Mutating a minibinder against a DUF1273 domain-containing protein

Target, from an Acidobacteriota bacterium: MIIALAGRRVDAPNAAVERFPEKNLDRVRDEIASFLVTSGAKTLVCAAACGADIIALEQAALLGLRRRIVLPYDRMAFKTSSVIDRPGDWGDRYDRIVAEVDALGDLIEYHHDQDNDETYFATNNDILNQAVELGAELKTETAALVVWNGESRGAADVTGHFREEANRRGMPVTEIITV

Starting binder, 63 residues: QTYRLDDLSPSERERAVRRFARRYPKYYRRFEKNFGGSEELEDYLIRLALALYRRYGVDLLTP

This is the structural model for those sequences.
Amino acid sequence: MIIALAGRRVDAPNAAVERFPEKNLDRVRDEIASFLVTSGAKTLVCAAACGADIIALEQAALLGLRRRIVLPYDRMAFKTSSVIDRPGDWGDRYDRIVAEVDALGDLIEYHHDQDNDETYFATNNDILNQAVELGAELKTETAALVVWNGESRGAADVTGHFREEANRRGMPVTEIITV
Amino acid sequence: QTYRLDDLSPSERERAVRRFARRYPKYYRRFEKNFGGSEELEDYLIRLALALYRRYGVDLLTP
Repeated sequence: MIIALAGRRVDAPNAAVERFPEKNLDRVRDEIASFLVTSGAKTLVCAAACGADIIALEQAALLGLRRRIVLPYDRMAFKTSSVIDRPGDWGDRYDRIVAEVDALGDLIEYHHDQDNDETYFATNNDILNQAVELGAELKTETAALVVWNGESRGAADVTGHFREEANRRGMPVTEIITV
Repeated sequence: QTYRLDDLSPSERERAVRRFARRYPKYYRRFEKNFGGSEELEDYLIRLALALYRRYGVDLLTP
């Protein structure tokens, strides 16, 4: 089974609305690992933002899954925009994971415009397309995992868009709640 | 549910680890290889066993 994942980044300090508070990181990690075990996942396809993505990529490594990382633009720009803007060791974890996945030929860097707000919606489709293509190549099913607070911020919610696109494609969707 | 990491005795933890290894032998072998010590491995397996129970009813804890 191929798992396509999207999810929340960990909350900034003093976030006005809790979407993925730091106190829930350990629980969400354990729930992601339990899902990967029970689903019989063989491959994880996702981006590498701080929070849900990095946590899932680390659990996939421990379980011996293949990992494909899909980035909207180059790895250094993505690190600045989506990884190290939160306190903690996310940057070191990102560097290690990206190096490991790149060494196996599974780092995919697209060339989307970082300043275009449509870029992250396009990345959702890139992740889902990569997962479906791998599923066809390996003759196995694909499913989606959405790691979020279960509540859309509206039409601009990138995680909510991923869930809608997975549903539109007829993919089974599982949710893990971050709050 | 009612199970917490700290609520298990050493013998209960050992049983849960043994049952995980029996049910998921390939994952267990990888974890042994990748963890630096038996305490870290045990803590990871117990947390995973708790999540498996709570979300999917996979019971490695009670029998």

The site centres on two target helices. One runs from charged Arg29, Asp30 and Glu31 through Ala33, Ser34 and Val37 to Thr38; the other presents Gln59, Leu62 and Leu63. The binder meets them mainly with its second and third helices. All structures and outcomes here come from prediction, and none is a laboratory measurement. Each round mutates the working design, the best binder so far, and is judged against it.

1. Binder Tyr27 in helix 2 rests on target Val37 and Leu63, loop residue Phe35 on Leu62, and Tyr44 in helix 3 on Leu62 while hydrogen-bonding to Gln59. What do Tyr27Asn, Phe35Leu and Tyr44Arg do together? Result: A predicted loss, so the starting design stays. Leu35 still touches target Leu62, but Asn27 loses Val37. Arg44 keeps the Gln59 bond while trading Leu62 for positively charged Arg29. Reduced nonpolar contact and charge repulsion are both plausible causes.

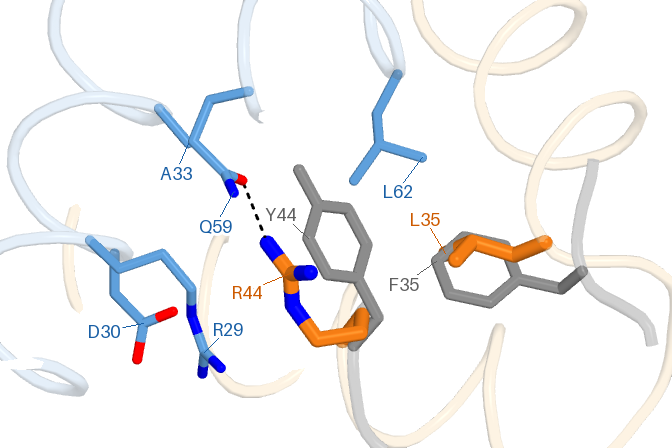
Tyr44Arg and Phe35Leu near target Arg29, Gln59 and Leu62, with old side chains gray, new ones orange and target residues blue. Each close-up shows one of several predicted models, with close polar atoms joined by dashes; only those that persist from model to model count as bonds in the text.

2. Binder Leu48 in helix 3 lies against target Ala33 and Ser34. How does Leu48Ile fare? Result: It is predicted to be harmful and is dropped. Ile48 touches the same residues, although binder Phe35 loses target Leu62. The contacts offer no clear explanation.

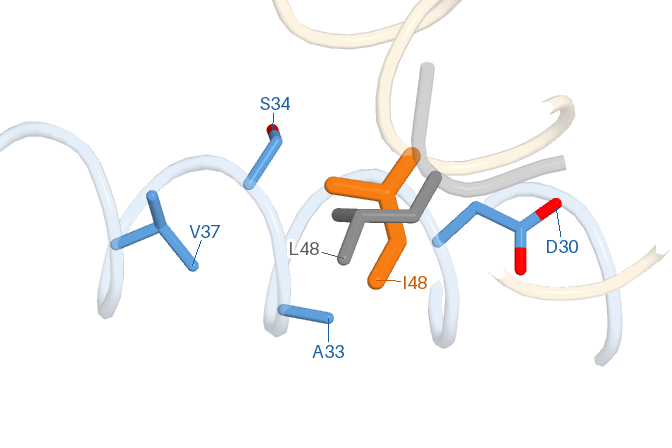
Leu48Ile beside target Ala33, Ser34 and Val37.

3. Binder Phe31 in helix 2 sits on target Leu62 and Leu63. What follows from Phe31Leu? Result: A predicted gain, and this becomes the working design. Leu31 keeps both partners. Binder Phe20 now reaches target Val37, while Tyr27 gains contact with Gly40 and a hydrogen bond to the Leu36 backbone. The smaller, still hydrophobic side chain may let its neighbours settle closer.

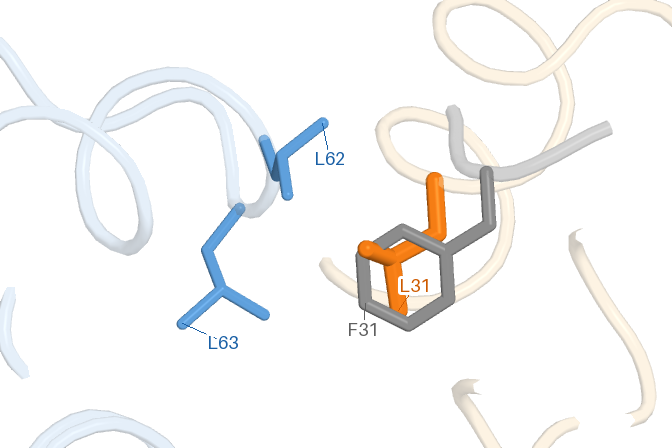
Phe31Leu beside target Leu62 and Leu63.

4. Binder Arg30 in helix 2 lies along target Leu63 and Gly64. What is the effect of Arg30Asn? Result: It is predicted to be harmless but no better, and is not kept. Asn30 retains both contacts and hydrogen-bonds to the target's Leu63 backbone, while binder Leu31 gains a backbone-to-backbone bond with Leu62. Extra hydrogen bonds need not pay, perhaps because they replace bonds to water.

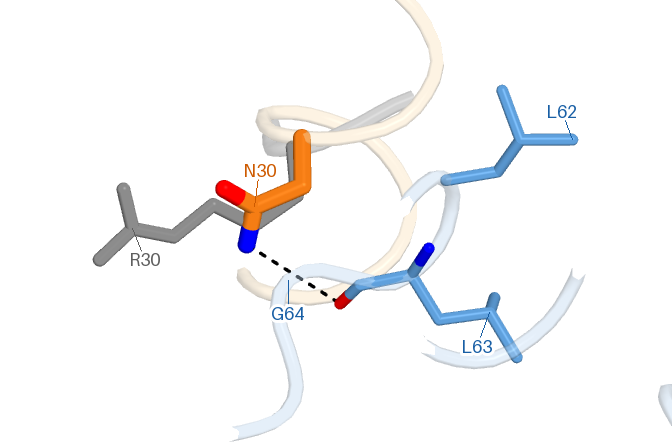
Arg30Asn near target Leu62, Leu63 and Gly64.

5. Binder Leu48 now touches target Val37 as well as Ala33 and Ser34. What does Leu48Ile do in this setting? Result: The prediction is essentially unchanged, and Leu48 stays. Ile48 keeps Ala33 and Ser34 but misses Val37. The contrast with round 2 suggests that a mutation's cost can depend on the surrounding design.

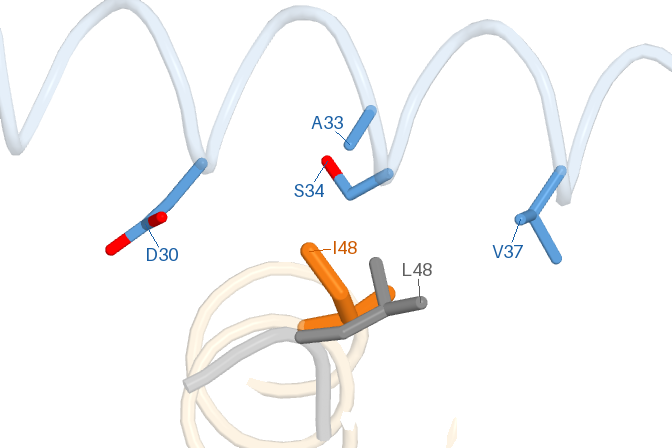
Leu48Ile with target Asp30, Ala33, Ser34 and Val37.

6. Binder Val58, in a loop, has no consistent target contact. Does Val58Ile change anything? Result: There is no predicted gain or loss, so it is set aside. Ile58 just grazes target Thr38, and binder Leu48 loses Val37. One added carbon at the rim probably buries little surface.

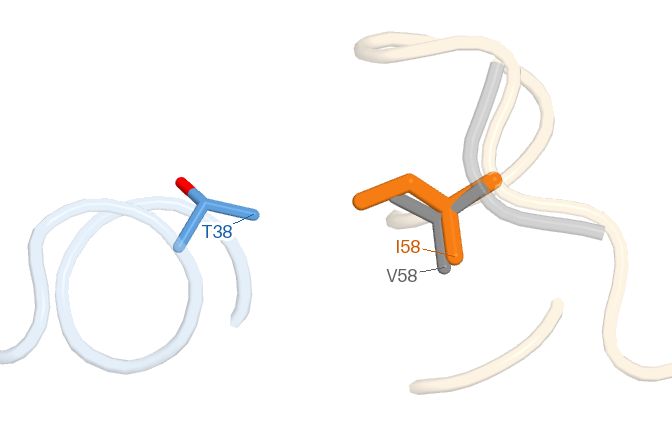
Val58Ile near target Thr38.

7. Binder loop residue Tyr24 touches target Val37, and Phe35 touches Leu62. Tyr27 covers Val37, Gly40 and Leu63 and hydrogen-bonds to the backbone of Leu36 and Ala41. How do Tyr24His, Tyr27Gln and Phe35Tyr fare? Result: A large predicted loss, and none is kept. His24 and Tyr35 retain their partners, but Gln27 only brushes target Val37, Ala41 and Leu63. Poorer coverage of this nonpolar patch may be responsible, though all three mutations add polarity.

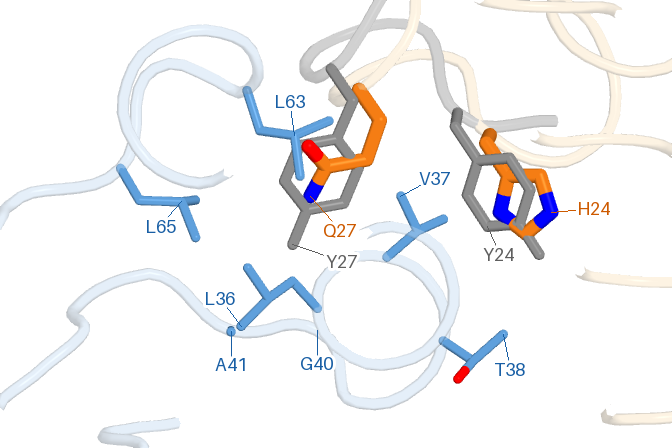
Tyr27Gln and Tyr24His near target Leu36, Val37, Ala41 and Leu63.

8. Binder Asp7, in an early loop, makes no lasting contact with the target. What comes of Asp7Glu? Result: It is predicted to be neutral and is not adopted. Glu7 also stays clear of the target and carries the same charge, which likely explains the indifference.

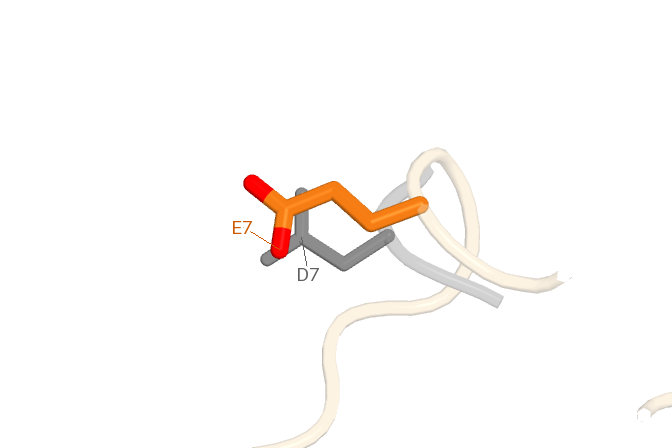
Asp7Glu, with no target residue near enough to be drawn.

9. Binder Arg30 touches target Leu63 and Gly64, Phe35 touches Leu62, and loop residue Leu61 has no regular partner. What do Arg30Asn, Phe35Ile and Leu61Phe do together? Result: The set is predicted to be helpful, and all three enter the working design. The backbone bonds of round 4 return, Ile35 only skims target Leu62, and Phe61 makes no stable contact. Since Arg30Asn alone was neutral, the gain seems to need at least one of the others, but the contacts do not show why.

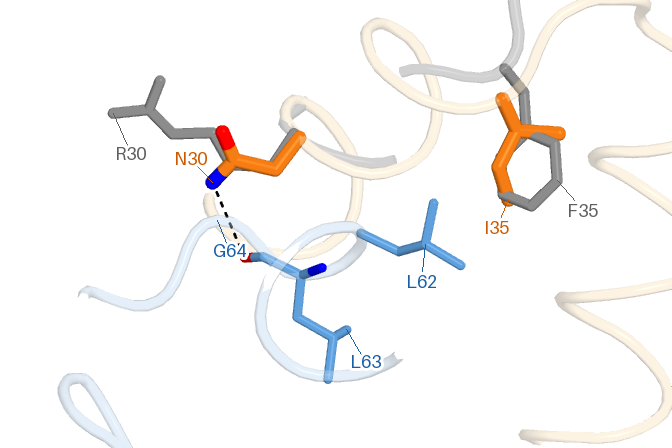
Arg30Asn and Phe35Ile near target Leu62, Leu63 and Gly64.

10. Binder Leu31 contacts target Leu62 and Leu63. In helix 3, Arg47 lies on Asp30 near Arg29, and Leu52 on Ser34 and Val37. What happens with Leu31Glu, Arg47Trp and Leu52Gln? Result: The predicted loss is large, and the set is discarded. The binder can no longer be placed reliably, so new contacts are unknown. Putting charged or polar groups against nonpolar surface is a likely cost, and the bulky tryptophan may add to it.

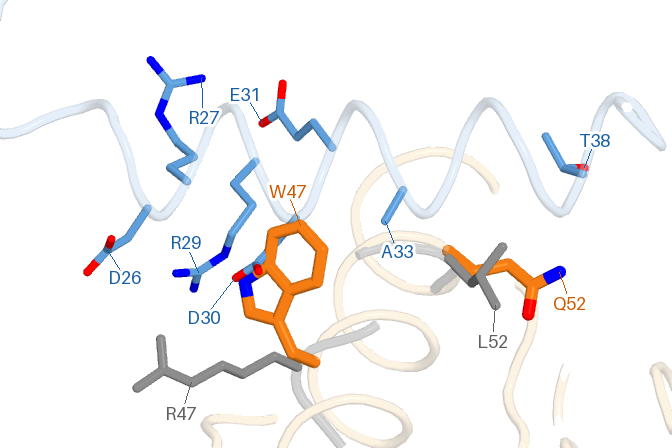
Leu52Gln and Arg47Trp, overlaid on the earlier design's pose, near target Arg29, Asp30 and Ala33.

11. Binder Asn30 bonds to the target's Leu63 backbone, Arg47 lies on Asp30, and Tyr56 in helix 3 rests on Ser34, Phe35 and Thr38. How do Asn30Gln, Arg47His and Tyr56His compare? Result: Together they are predicted to be harmless, without displacing the working design. Gln30 loses the backbone bond, and His47 hardly reaches target Asp30. His56 gives up Phe35 but hydrogen-bonds to Ser34 and Thr38, whose hydroxyls suit a polar ring. Small gains and losses may cancel.

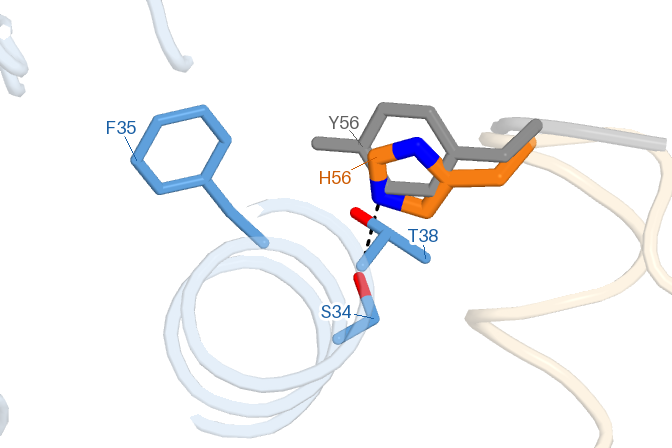
Tyr56His beside target Ser34, Phe35 and Thr38.

12. Binder Tyr27 spans target Val37, Gly40 and Leu63, Asn30 meets Leu63 and Gly64, and Tyr44 meets Gln59 and Leu62. What do Tyr27Trp, Asn30His and Tyr44Arg bring? Result: A large predicted loss, leaving the working design as it is. Trp27 shifts toward target Ala33 and Ser34, His30 moves to Leu62, and binder Leu31 loses Leu63. Arg44 forms a salt bridge with target Asp30 but again abandons Leu62 and sits beside Arg29. The binder appears to have shifted, and no mutation can be singled out.

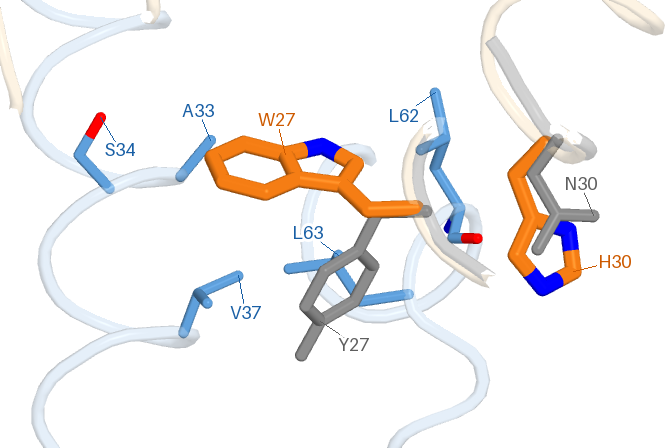
Tyr27Trp and Asn30His, with the old binder overlaid on the new pose, near target Ala33, Val37, Leu62 and Leu63.

13. Binder Leu31 sits on target Leu62 and Leu63, and Leu48 on Ala33, Ser34 and Val37. Arg55 in helix 3 forms a salt bridge with Glu31 and bonds to the Glu175 backbone. What follows from Leu31Gln, Leu48Gln and Arg55Asn? Result: They are predicted to be very harmful and are dropped. No trustworthy binding arrangement emerges. Glutamines probably suit the nonpolar patches poorly, and short, neutral asparagine cannot form the salt bridge.

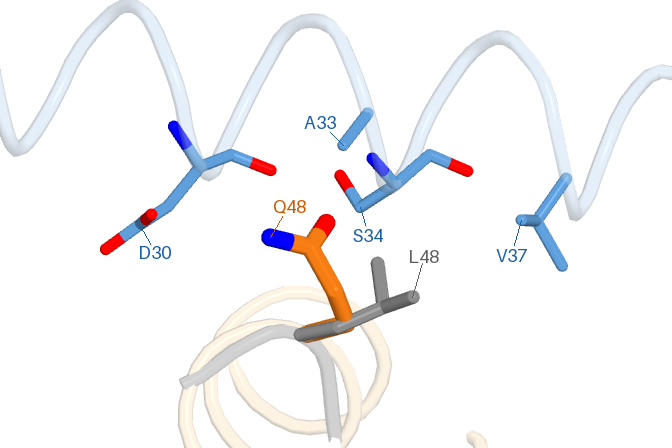
Leu48Gln, overlaid on the earlier design's pose, beside target Ala33, Ser34 and Val37.

14. Binder Leu31 and Leu48 keep those same partners, and Tyr56 rests on target Ser34, Phe35 and Thr38. What about Leu31Ile, Leu48Val and Tyr56Phe? Result: The prediction is about level, and none is carried forward. Ile31 keeps target Leu63 and the backbone bond to Leu62, Val48 loses Val37, and Phe56 retains the tyrosine's contacts. Hydrophobic character seems to matter more here than exact shape.

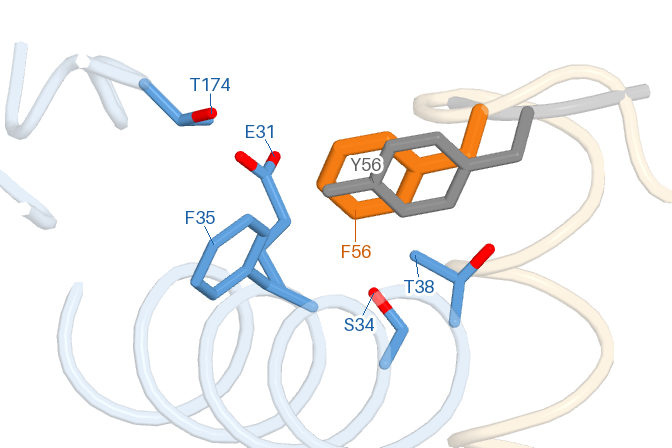
Tyr56Phe beside target Ser34, Phe35 and Thr38.

15. Binder Leu48 still meets target Ala33, Ser34 and Val37. How does Leu48Ile fare with the round 9 mutations in place? Result: It is predicted to be harmless, with no advantage, so Leu48 remains. Ile48 again misses only Val37, a contact that appears dispensable for this residue.

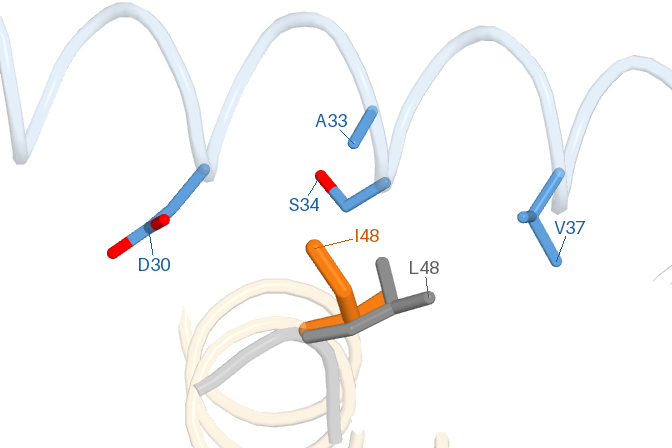
Leu48Ile near target Ala33, Ser34 and Val37.

16. Binder Leu31 lies on target Leu62 and Leu63, Arg47 on Asp30, and Tyr56 on Ser34, Phe35 and Thr38. What do Leu31Arg, Arg47Glu and Tyr56Phe do? Result: They bring a large predicted loss and are not kept. The binder's position becomes uncertain. Phe56 was tolerated in round 14, so suspicion falls on Arg31, a charge facing leucines, and Glu47, which could repel target Asp30.

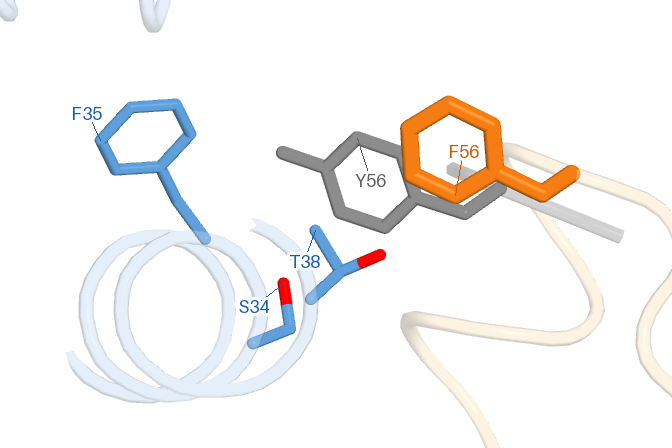
Tyr56Phe, overlaid on the earlier design's pose, near target Ser34, Phe35 and Thr38.

17. Binder Phe20 in helix 1 touches target Val37, Ala51 in helix 3 touches Asp30, and Arg55 pairs with Glu31. How do Phe20Trp, Ala51His and Arg55Asn fare? Result: The set is predicted to be strongly harmful and is discarded. No dependable complex is modelled. The larger side chains may crowd the interface, especially histidine where alanine fitted, and the salt bridge is again ruled out.

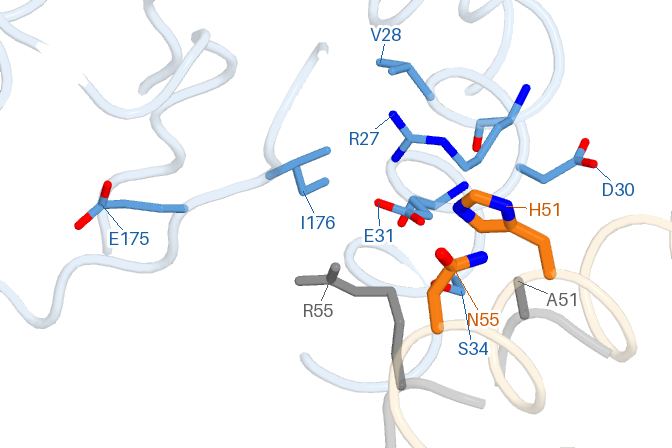
Arg55Asn and Ala51His, overlaid on the earlier design's pose, near target Asp30, Glu31 and Glu175.

18. Binder Tyr27 covers target Val37, Gly40 and Leu63 and bonds to the Leu36 and Ala41 backbone. What does Tyr27Ile do? Result: The prediction hardly moves, and Tyr27 stays. Ile27 touches only target Val37, which binder Phe20 no longer reaches. The tyrosine's hydrogen bonds thus seem optional, at least when a hydrophobic side chain still meets Val37.

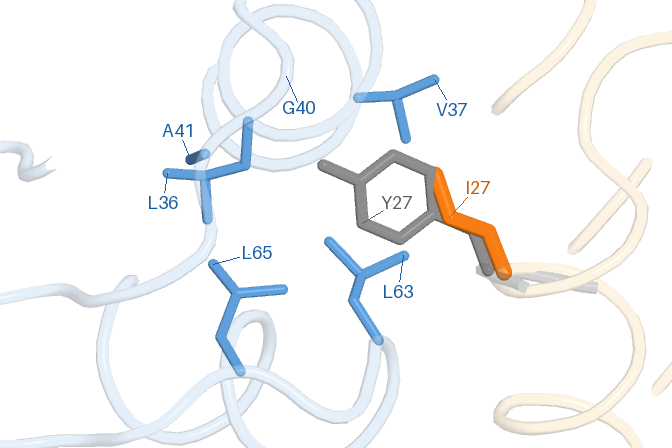
Tyr27Ile near target Leu36, Val37, Ala41 and Leu63.

The best design is that of round 9, carrying Arg30Asn, Phe31Leu, Phe35Ile and Leu61Phe. It is a predicted gain over the start, with a confidently modelled interface.

Final binder: QTYRLDDLSPSERERAVRRFARRYPKYYRNLEKNIGGSEELEDYLIRLALALYRRYGVDLFTP

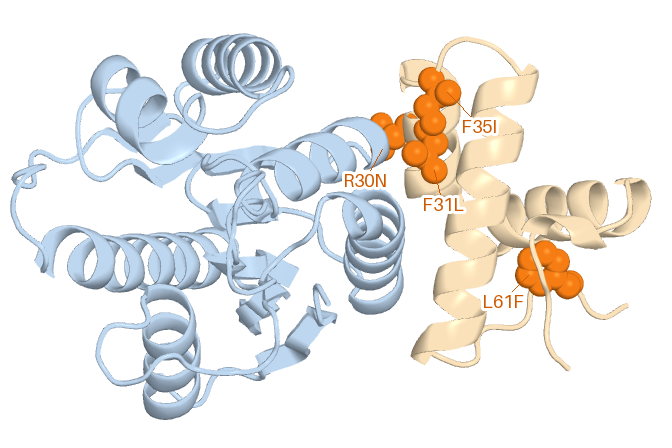
The final complex, with the target pale blue, the binder pale orange and side chains that differ from the start as orange spheres.

The predictions favor a binder that covers target Val37, Leu62 and Leu63 with hydrophobic side chains. Binder position 31 does better with leucine than phenylalanine, the only gain traced to a single mutation, and tolerates isoleucine. Position 48 suits leucine, with isoleucine or valine accepted in later designs, and position 27 takes tyrosine or isoleucine. Binder Phe20, Tyr24 and Leu52 complete the cover of Val37.

Around this core, the favored design has Tyr44 on target Gln59 and Leu62, a small Ala51 against Asp30, and Arg55 paired with Glu31. Binder positions 30 and 56 are more forgiving: the first accepts arginine, asparagine or glutamine, and the second tyrosine, phenylalanine or histidine.

The predictions disfavor polar or charged residues at binder positions 31, 48 and 52, and asparagine, glutamine or tryptophan at 27. They also caution against arginine at 44 beside target Arg29, an acid at 47 facing Asp30, added bulk at 51, and loss of Arg55. Each of these warnings comes from combined mutations, so the individual costs remain inferences.